# Nanobody design review: an mRNA interferase from Bacillota

The starting design is a 118-residue nanobody that meets its target, an mRNA interferase from Bacillota, with all three CDR loops and part of its framework. Every structure and binding effect described here is computed, not measured.

Target: MRHEKIYRGEIYLAKLDFVIGIKQGEVRQVLIIQNNIGNYFNDTVIIAVITSHIQKSDLPTHVRLSYGYGLVKDSIVMLEQLRTVDKRRLGIRVDSLNNKDLLKVNRSLLISIGIVPG

Starting nanobody: QVQLQESGGGLVQAGGSLRLSCAASAAITDSILVGWYRQAPGKERAAAAAAYGDRIFVAADSVKGRFTISRDNAKNTVYLQMNSLKPEDTAVYYCAAVDFDRDGFEYWGQGTQVTVSS

Numbering is sequential along each chain, rather than by an antibody scheme. The binder's Leu33, Tyr52 and Phe57 lie over a target surface formed by Leu13, Val27, Gln29, Gly91 and Ile92. Framework Tyr37 touches target Ile92 and hydrogen-bonds to the Arg93 backbone, while CDR3 reaches target Lys15, Arg88 and Arg89.

Each mutant is built on and compared with the working design, the best so far. Substituted residues are always the binder's, and the residues they contact are the target's.

## 1. Positions 35, 52, 55 and 100

This mutant changes glycine 35 to tyrosine, tyrosine 52 to glutamine, arginine 55 to lysine and phenylalanine 100 to aspartate. Gly35 grazes Ile92, Tyr52 touches Val27, Arg55 pairs with Glu26, and Phe100 contacts Lys15, Val27, Arg89 and Gly91.

Predicted binding is much weaker, and no reliable pose emerges. Losing two aromatic rings may be responsible, but the substitutions cannot be separated.

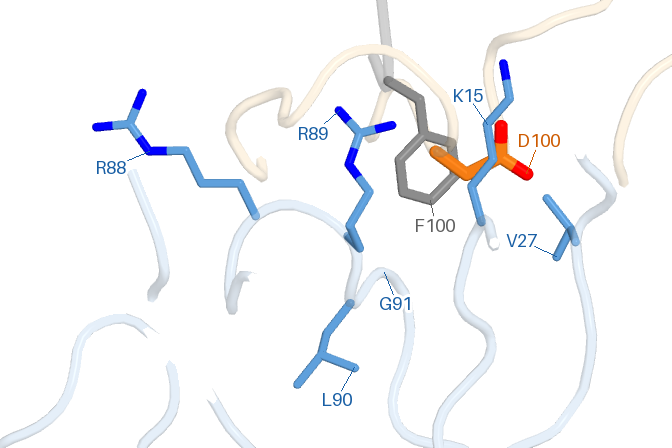
Phenylalanine 100 to aspartate, overlaid on the earlier pose near target Lys15, Val27 and Arg89, with the old side chain gray, the new orange and the target blue. The close-ups each come from a single predicted structure, whose polar contacts are dashed; the text follows the consensus of the predictions, so the two can differ.

## 2. Positions 33, 58 and 105

Leucine 33 goes to phenylalanine, valine 58 to threonine and phenylalanine 105 to tyrosine. Leu33, in CDR1, rests on Leu13, Gly91 and Ile92; the others only brush the target.

The set is predicted to be severely damaging, with no dependable placement. A ring at 33 could crowd the space leucine fills.

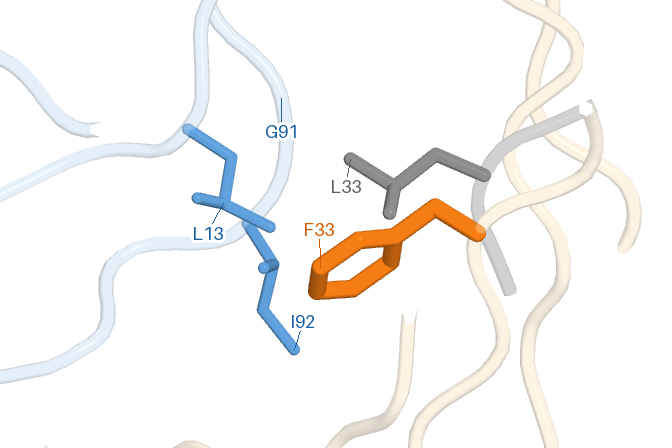
Leucine 33 to phenylalanine beside target Leu13, Gly91 and Ile92.

## 3. Positions 33, 56, 98 and 104

The substitutions are leucine 33 to valine, isoleucine 56 to proline, valine 98 to glycine and glycine 104 to serine. Leu33 and Val98 both touch Gly91, while Ile56 skims Val72 and Gly104 skims Arg88.

Predicted affinity is far lower and the pose is unresolved. Shorter side chains may leave Gly91 uncovered, or proline may distort CDR2.

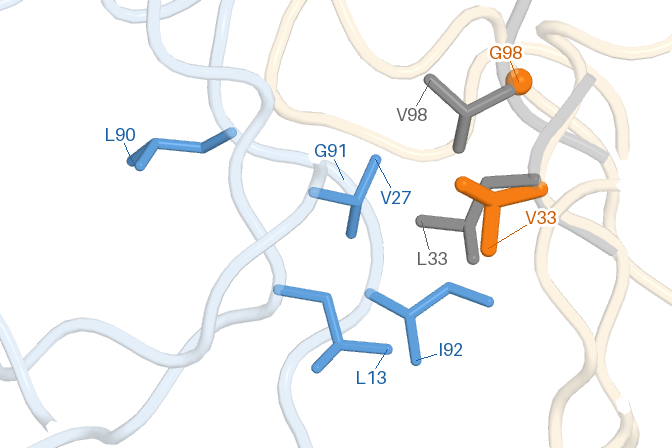
Leucine 33 to valine and valine 98 to glycine, overlaid on the earlier pose near target Leu13, Gly91 and Ile92.

## 4. Position 104

Glycine 104, a CDR3 residue in slight contact with Arg88, changes to proline.

This is predicted to stabilize the complex, and the mutant becomes the working design. Pro104 has no lasting contact itself. Binder Phe105 now leans on Arg88, while the salt bridge from Asp103 to Arg88 disappears. Proline restricts the backbone, so the gain may come from loop shape.

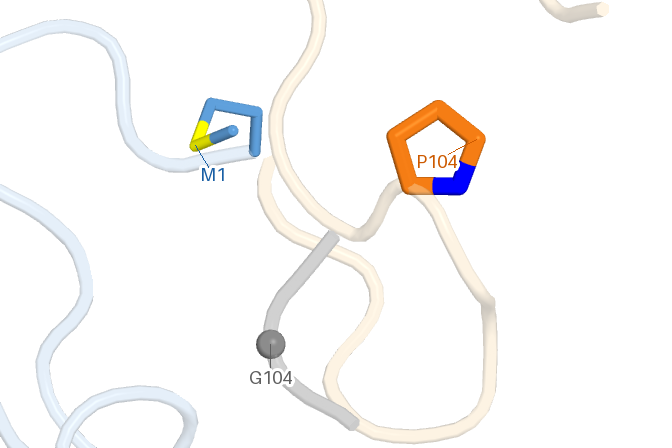
Glycine 104 to proline near target Met1, with the old binder overlaid on the new pose.

## 5. Positions 57, 58 and 100

Phenylalanine 57 becomes leucine, valine 58 isoleucine and phenylalanine 100 histidine. Phe57 covers Leu13, Val27 and Gln29, Val58 now touches Val94, and Phe100 meets Lys15, Arg89 and Gly91.

The mutant is predicted to destabilize the complex greatly and has no clear pose. Both phenylalanine replacements offer less nonpolar surface, a possible cause.

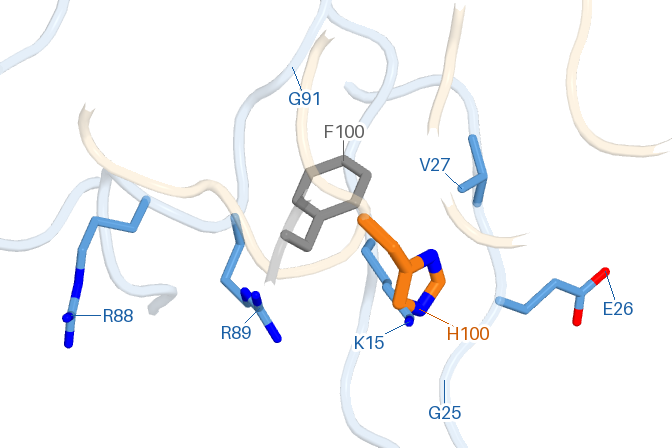
Phenylalanine 100 to histidine, overlaid on the earlier pose near target Lys15, Arg89 and Gly91.

## 6. Position 52

Tyrosine 52, whose ring lies against Val27 from CDR2, changes to glutamate.

This alone makes predicted binding much weaker, without a trustworthy pose. A carboxylate is probably a poor cover for a nonpolar valine.

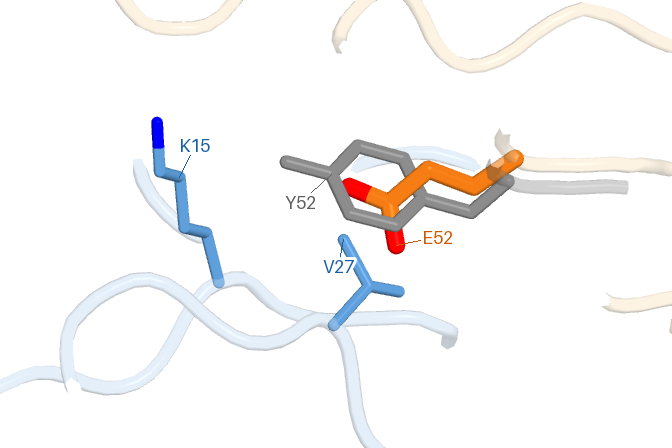
Tyrosine 52 to glutamate beside target Lys15 and Val27.

## 7. Positions 56, 59, 103 and 106

Isoleucine 56 goes to valine, alanine 59 to methionine, aspartate 103 to tryptophan and glutamate 106 to leucine. Ile56 grazes Val72, Ala59 hydrogen-bonds to Gly70 backbone to backbone, Asp103 has no stable partner, and Glu106 hydrogen-bonds to the His3 backbone.

Predicted affinity is higher, and all four carry forward. Leu106 settles on Gly91 and Ile92, while the other three positions behave as before. Nearby, binder Asp101 gains a salt bridge with Lys15, and Phe100 trades Gly91 for Leu90. The new nonpolar contact and charge pair plausibly help, though no substitution is isolated.

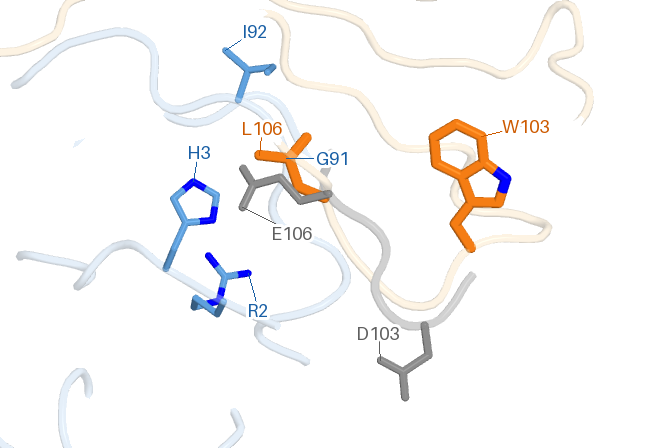
Glutamate 106 to leucine and aspartate 103 to tryptophan, with target His3, Gly91 and Ile92.

## 8. Positions 34, 52 and 105

Valine 34 changes to alanine, tyrosine 52 to glutamate and phenylalanine 105 to aspartate. The old residues graze Ile92, cover Val27 and touch Met1, respectively.

The combination is predicted to be damaging. Glu52 still reaches Val27 and Asp105 Met1, but binder Leu33 loses Gly91 and Leu106 loses Ile92. Given mutant 6, glutamate is the likeliest liability.

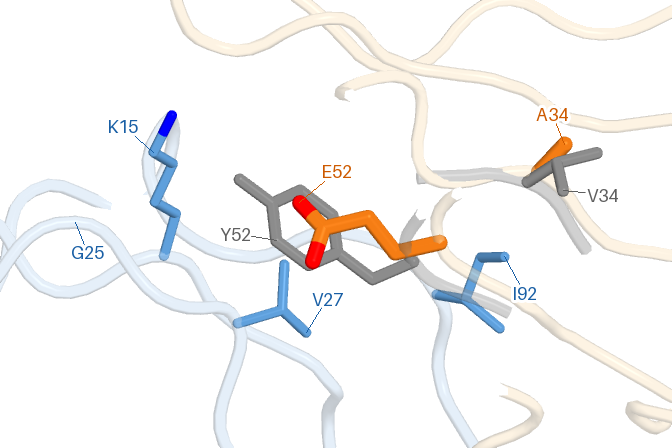
Tyrosine 52 to glutamate and valine 34 to alanine, with target Val27 and Ile92.

## 9. Positions 57, 59, 100 and 105

Here phenylalanine 57 becomes glutamine, methionine 59 arginine, and phenylalanines 100 and 105 tyrosine. Phe57 covers Leu13 and Val27, Met59 bonds to Gly70, Phe100 meets Lys15, Arg89 and Leu90, and Phe105 touches Met1.

Predicted binding falls sharply, leaving no credible pose. Every change adds polarity, which may suit the nonpolar contacts poorly.

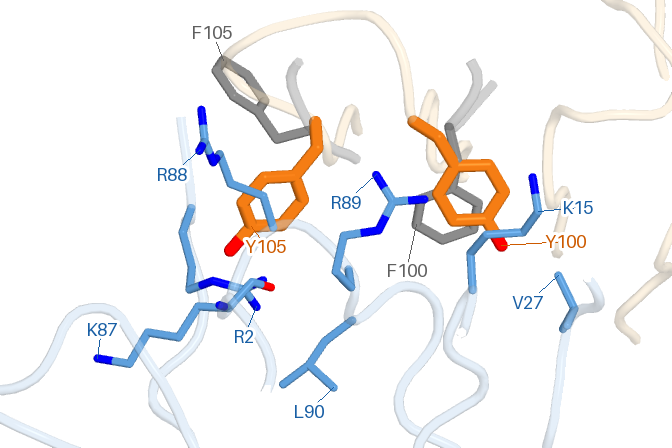
Phenylalanines 100 and 105 to tyrosine, overlaid on the earlier pose near target Lys15, Arg88 and Arg89.

## 10. Position 57

Phenylalanine 57 changes to tryptophan. The old ring spans Leu13, Val27 and Gln29, and its backbone hydrogen-bonds to that of Val72.

Predicted affinity is much lower. Trp57 keeps all those contacts, so they do not explain the drop. Binder Phe100 loses Leu90 and Leu106 loses Ile92, suggesting that the larger ring disturbs the fit elsewhere.

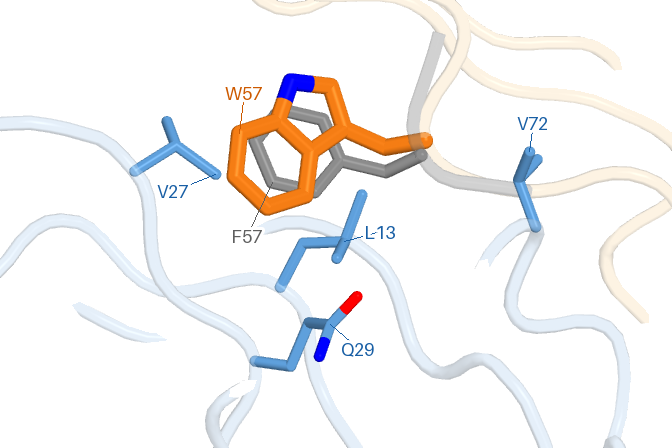
Phenylalanine 57 to tryptophan among target Leu13, Val27, Gln29 and Val72.

## 11. Position 106

Leucine 106, which sits on Gly91 and Ile92, changes to phenylalanine.

This is predicted to destabilize the complex. Phe106 has the same partners, but binder Phe57 loses Gln29 and its backbone bond to Val72. The extra bulk may tilt CDR2 away.

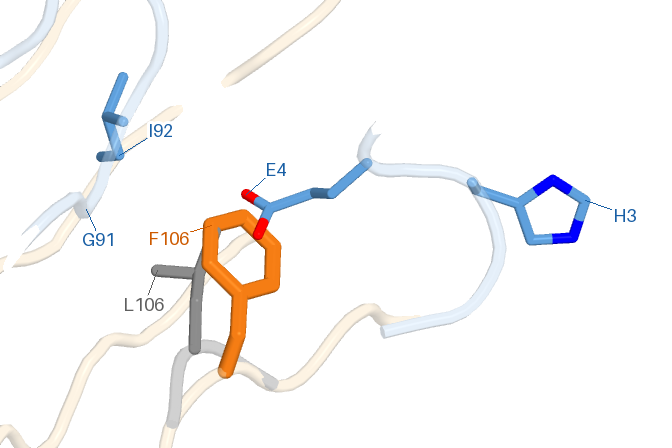
Leucine 106 to phenylalanine beside target Gly91 and Ile92.

## 12. Positions 33, 34, 100 and 105

Leucine 33 and phenylalanines 100 and 105 go to glutamine, and valine 34 to glycine. Leu33 and Val34 adjoin Ile92, Phe100 lies against Lys15, Arg89 and Leu90, and Phe105 touches Met1.

Predicted binding is far weaker, with no settled pose. Removing so much hydrophobic surface is a likely cause.

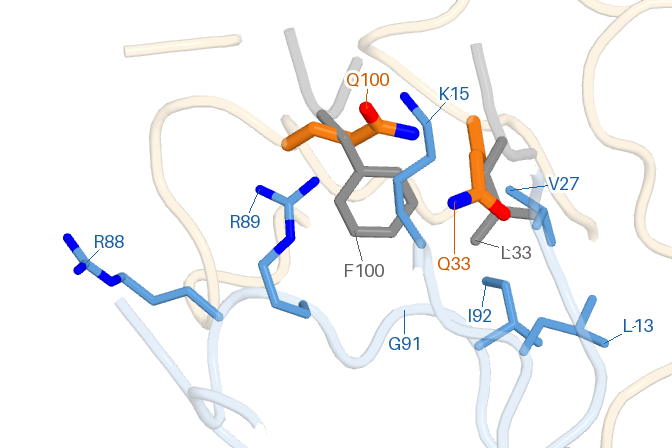
Phenylalanine 100 and leucine 33 to glutamine, overlaid on the earlier pose near target Leu13, Lys15, Arg89 and Ile92.

## 13. Positions 57, 101 and 106

Phenylalanine 57 and aspartate 101 each become tyrosine, and leucine 106 becomes valine. Phe57 spans Leu13, Val27 and Gln29, Asp101 pairs with Lys15, and Leu106 covers Gly91 and Ile92.

The mutant is predicted to be highly damaging. The binder shifts: Tyr57 keeps only Leu13, Val106 moves to His3, and the backbone bonds to Gly70, Val72 and Arg93 disappear. Tyr101 contacts Lys15 and Arg89 and hydrogen-bonds to Asp17, apparently too little to compensate.

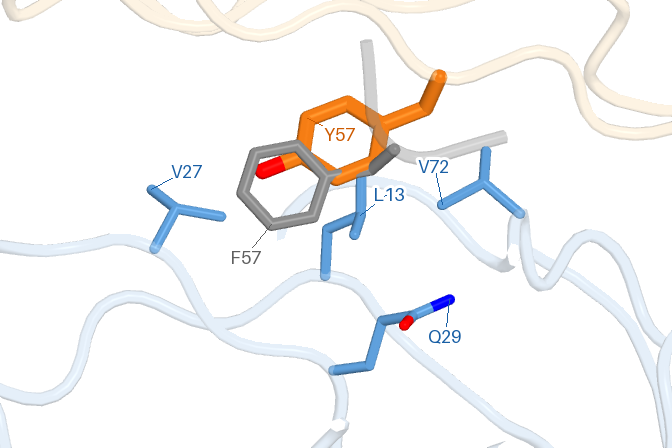
Phenylalanine 57 to tyrosine with target Leu13, Val27, Gln29 and Val72.

## 14. Position 100

Phenylalanine 100, lying against Lys15, Arg89 and Leu90, changes to arginine.

Predicted affinity drops steeply and no convincing pose remains. Losing the ring probably costs packing, and a positive charge between lysine and arginine may add repulsion.

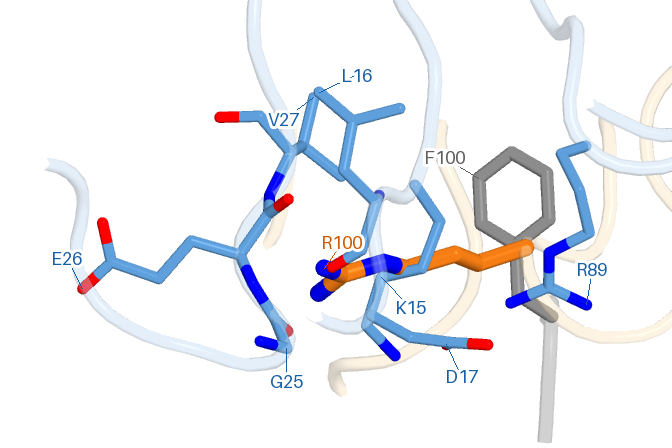
Phenylalanine 100 to arginine, overlaid on the earlier pose near target Lys15 and Arg89.

## 15. Positions 34, 104 and 105

Valine 34 goes to alanine, proline 104 to glycine and phenylalanine 105 to aspartate. Val34 brushes Ile92, Pro104 brushes Arg88, and Phe105 touches Met1.

The set is predicted to be advantageous and becomes the working design. Asp105 hydrogen-bonds to His3 and lies against Arg88, a basic neighborhood suited to an acid. Mutant 8 also carried Ala34 and Asp105, so the difference lies in keeping Tyr52, restoring Gly104, or both. Glycine may free the loop to place the aspartate.

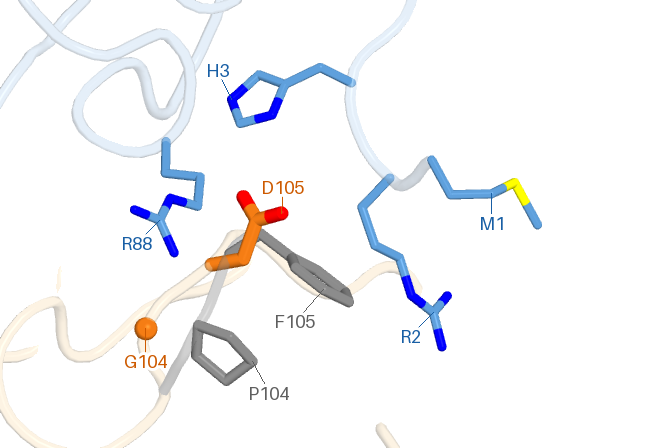
Phenylalanine 105 to aspartate and proline 104 to glycine, with target Met1, His3 and Arg88.

## 16. Positions 50, 58, 105 and 106

Alanine 50 and valine 58 change to tryptophan, aspartate 105 to proline and leucine 106 to serine. In order, they contact Ile92, Val94, His3 with Arg88, and Gly91.

This is predicted to destabilize the complex severely, and the binder has no reliable placement. The tryptophans may not fit, and proline cannot make aspartate's side-chain hydrogen bond.

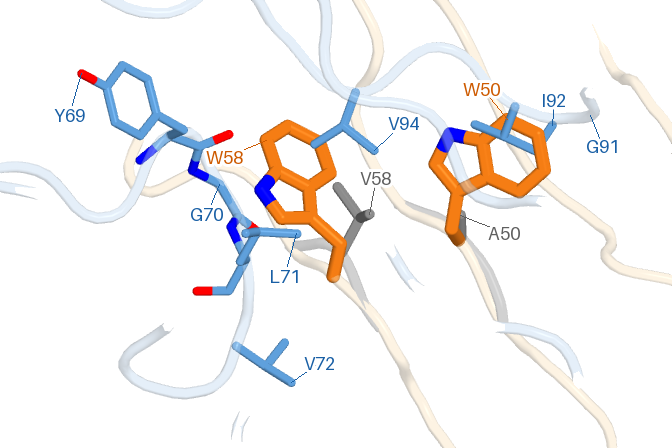
Valine 58 and alanine 50 to tryptophan, overlaid on the earlier pose near target Val72, Ile92 and Val94.

## 17. Positions 32, 56, 58 and 105

Isoleucine 32 and valine 56 become threonine, valine 58 alanine and aspartate 105 asparagine. Ile32 has no regular contact, Val56 skims Val72, Val58 touches Val94, and Asp105 engages His3 and Arg88.

Predicted binding is much weaker. Ala58 still reaches Val94, but Asn105 only grazes Met1, and binder Phe57 loses Gln29 and its Val72 bond. Loosening in both CDR2 and CDR3 may account for the loss.

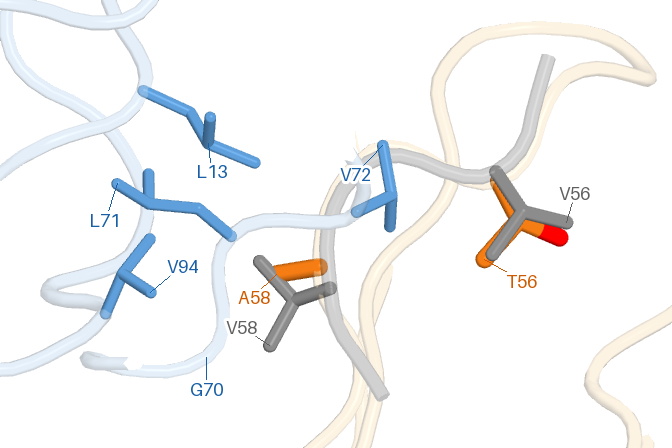
Valine 58 to alanine and valine 56 to threonine, with target Val72 and Val94.

## The final design

Mutant 15 is best overall, with a confidently modelled interface and far higher predicted affinity than the start. Its substitutions are Ala34, Val56, Met59, Trp103, Asp105 and Leu106.

Final nanobody: QVQLQESGGGLVQAGGSLRLSCAASAAITDSILAGWYRQAPGKERAAAAAAYGDRVFVMADSVKGRFTISRDNAKNTVYLQMNSLKPEDTAVYYCAAVDFDRWGDLYWGQGTQVTVSS

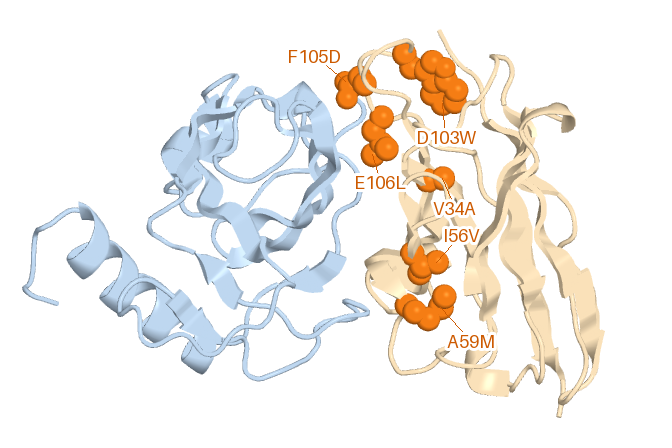
The final complex, with the target pale blue, the binder pale orange and side chains that differ from the start as orange spheres.

## What this target wants

The predictions favor closely fitted hydrophobic side chains over the target's Leu13, Val27 and Gly91 to Val94. Single substitutions support binder Tyr52, Phe57 and Leu106, along with Phe100 against target Lys15, Arg89 and Leu90. Binder Leu33 and Val58 also look worth keeping, though they were changed only in combinations.

Around this core, the favored design has hydrogen bonds to the target backbone at Gly70, Val72 and Arg93. It sets acids against basic residues, with binder Asp101 at target Lys15 and Asp105 near His3 and Arg88, the latter alongside a flexible Gly104.

The predictions argue against glutamate at binder position 52, arginine at 100, and extra bulk at 57 or 106, even where the larger ring keeps the same contacts.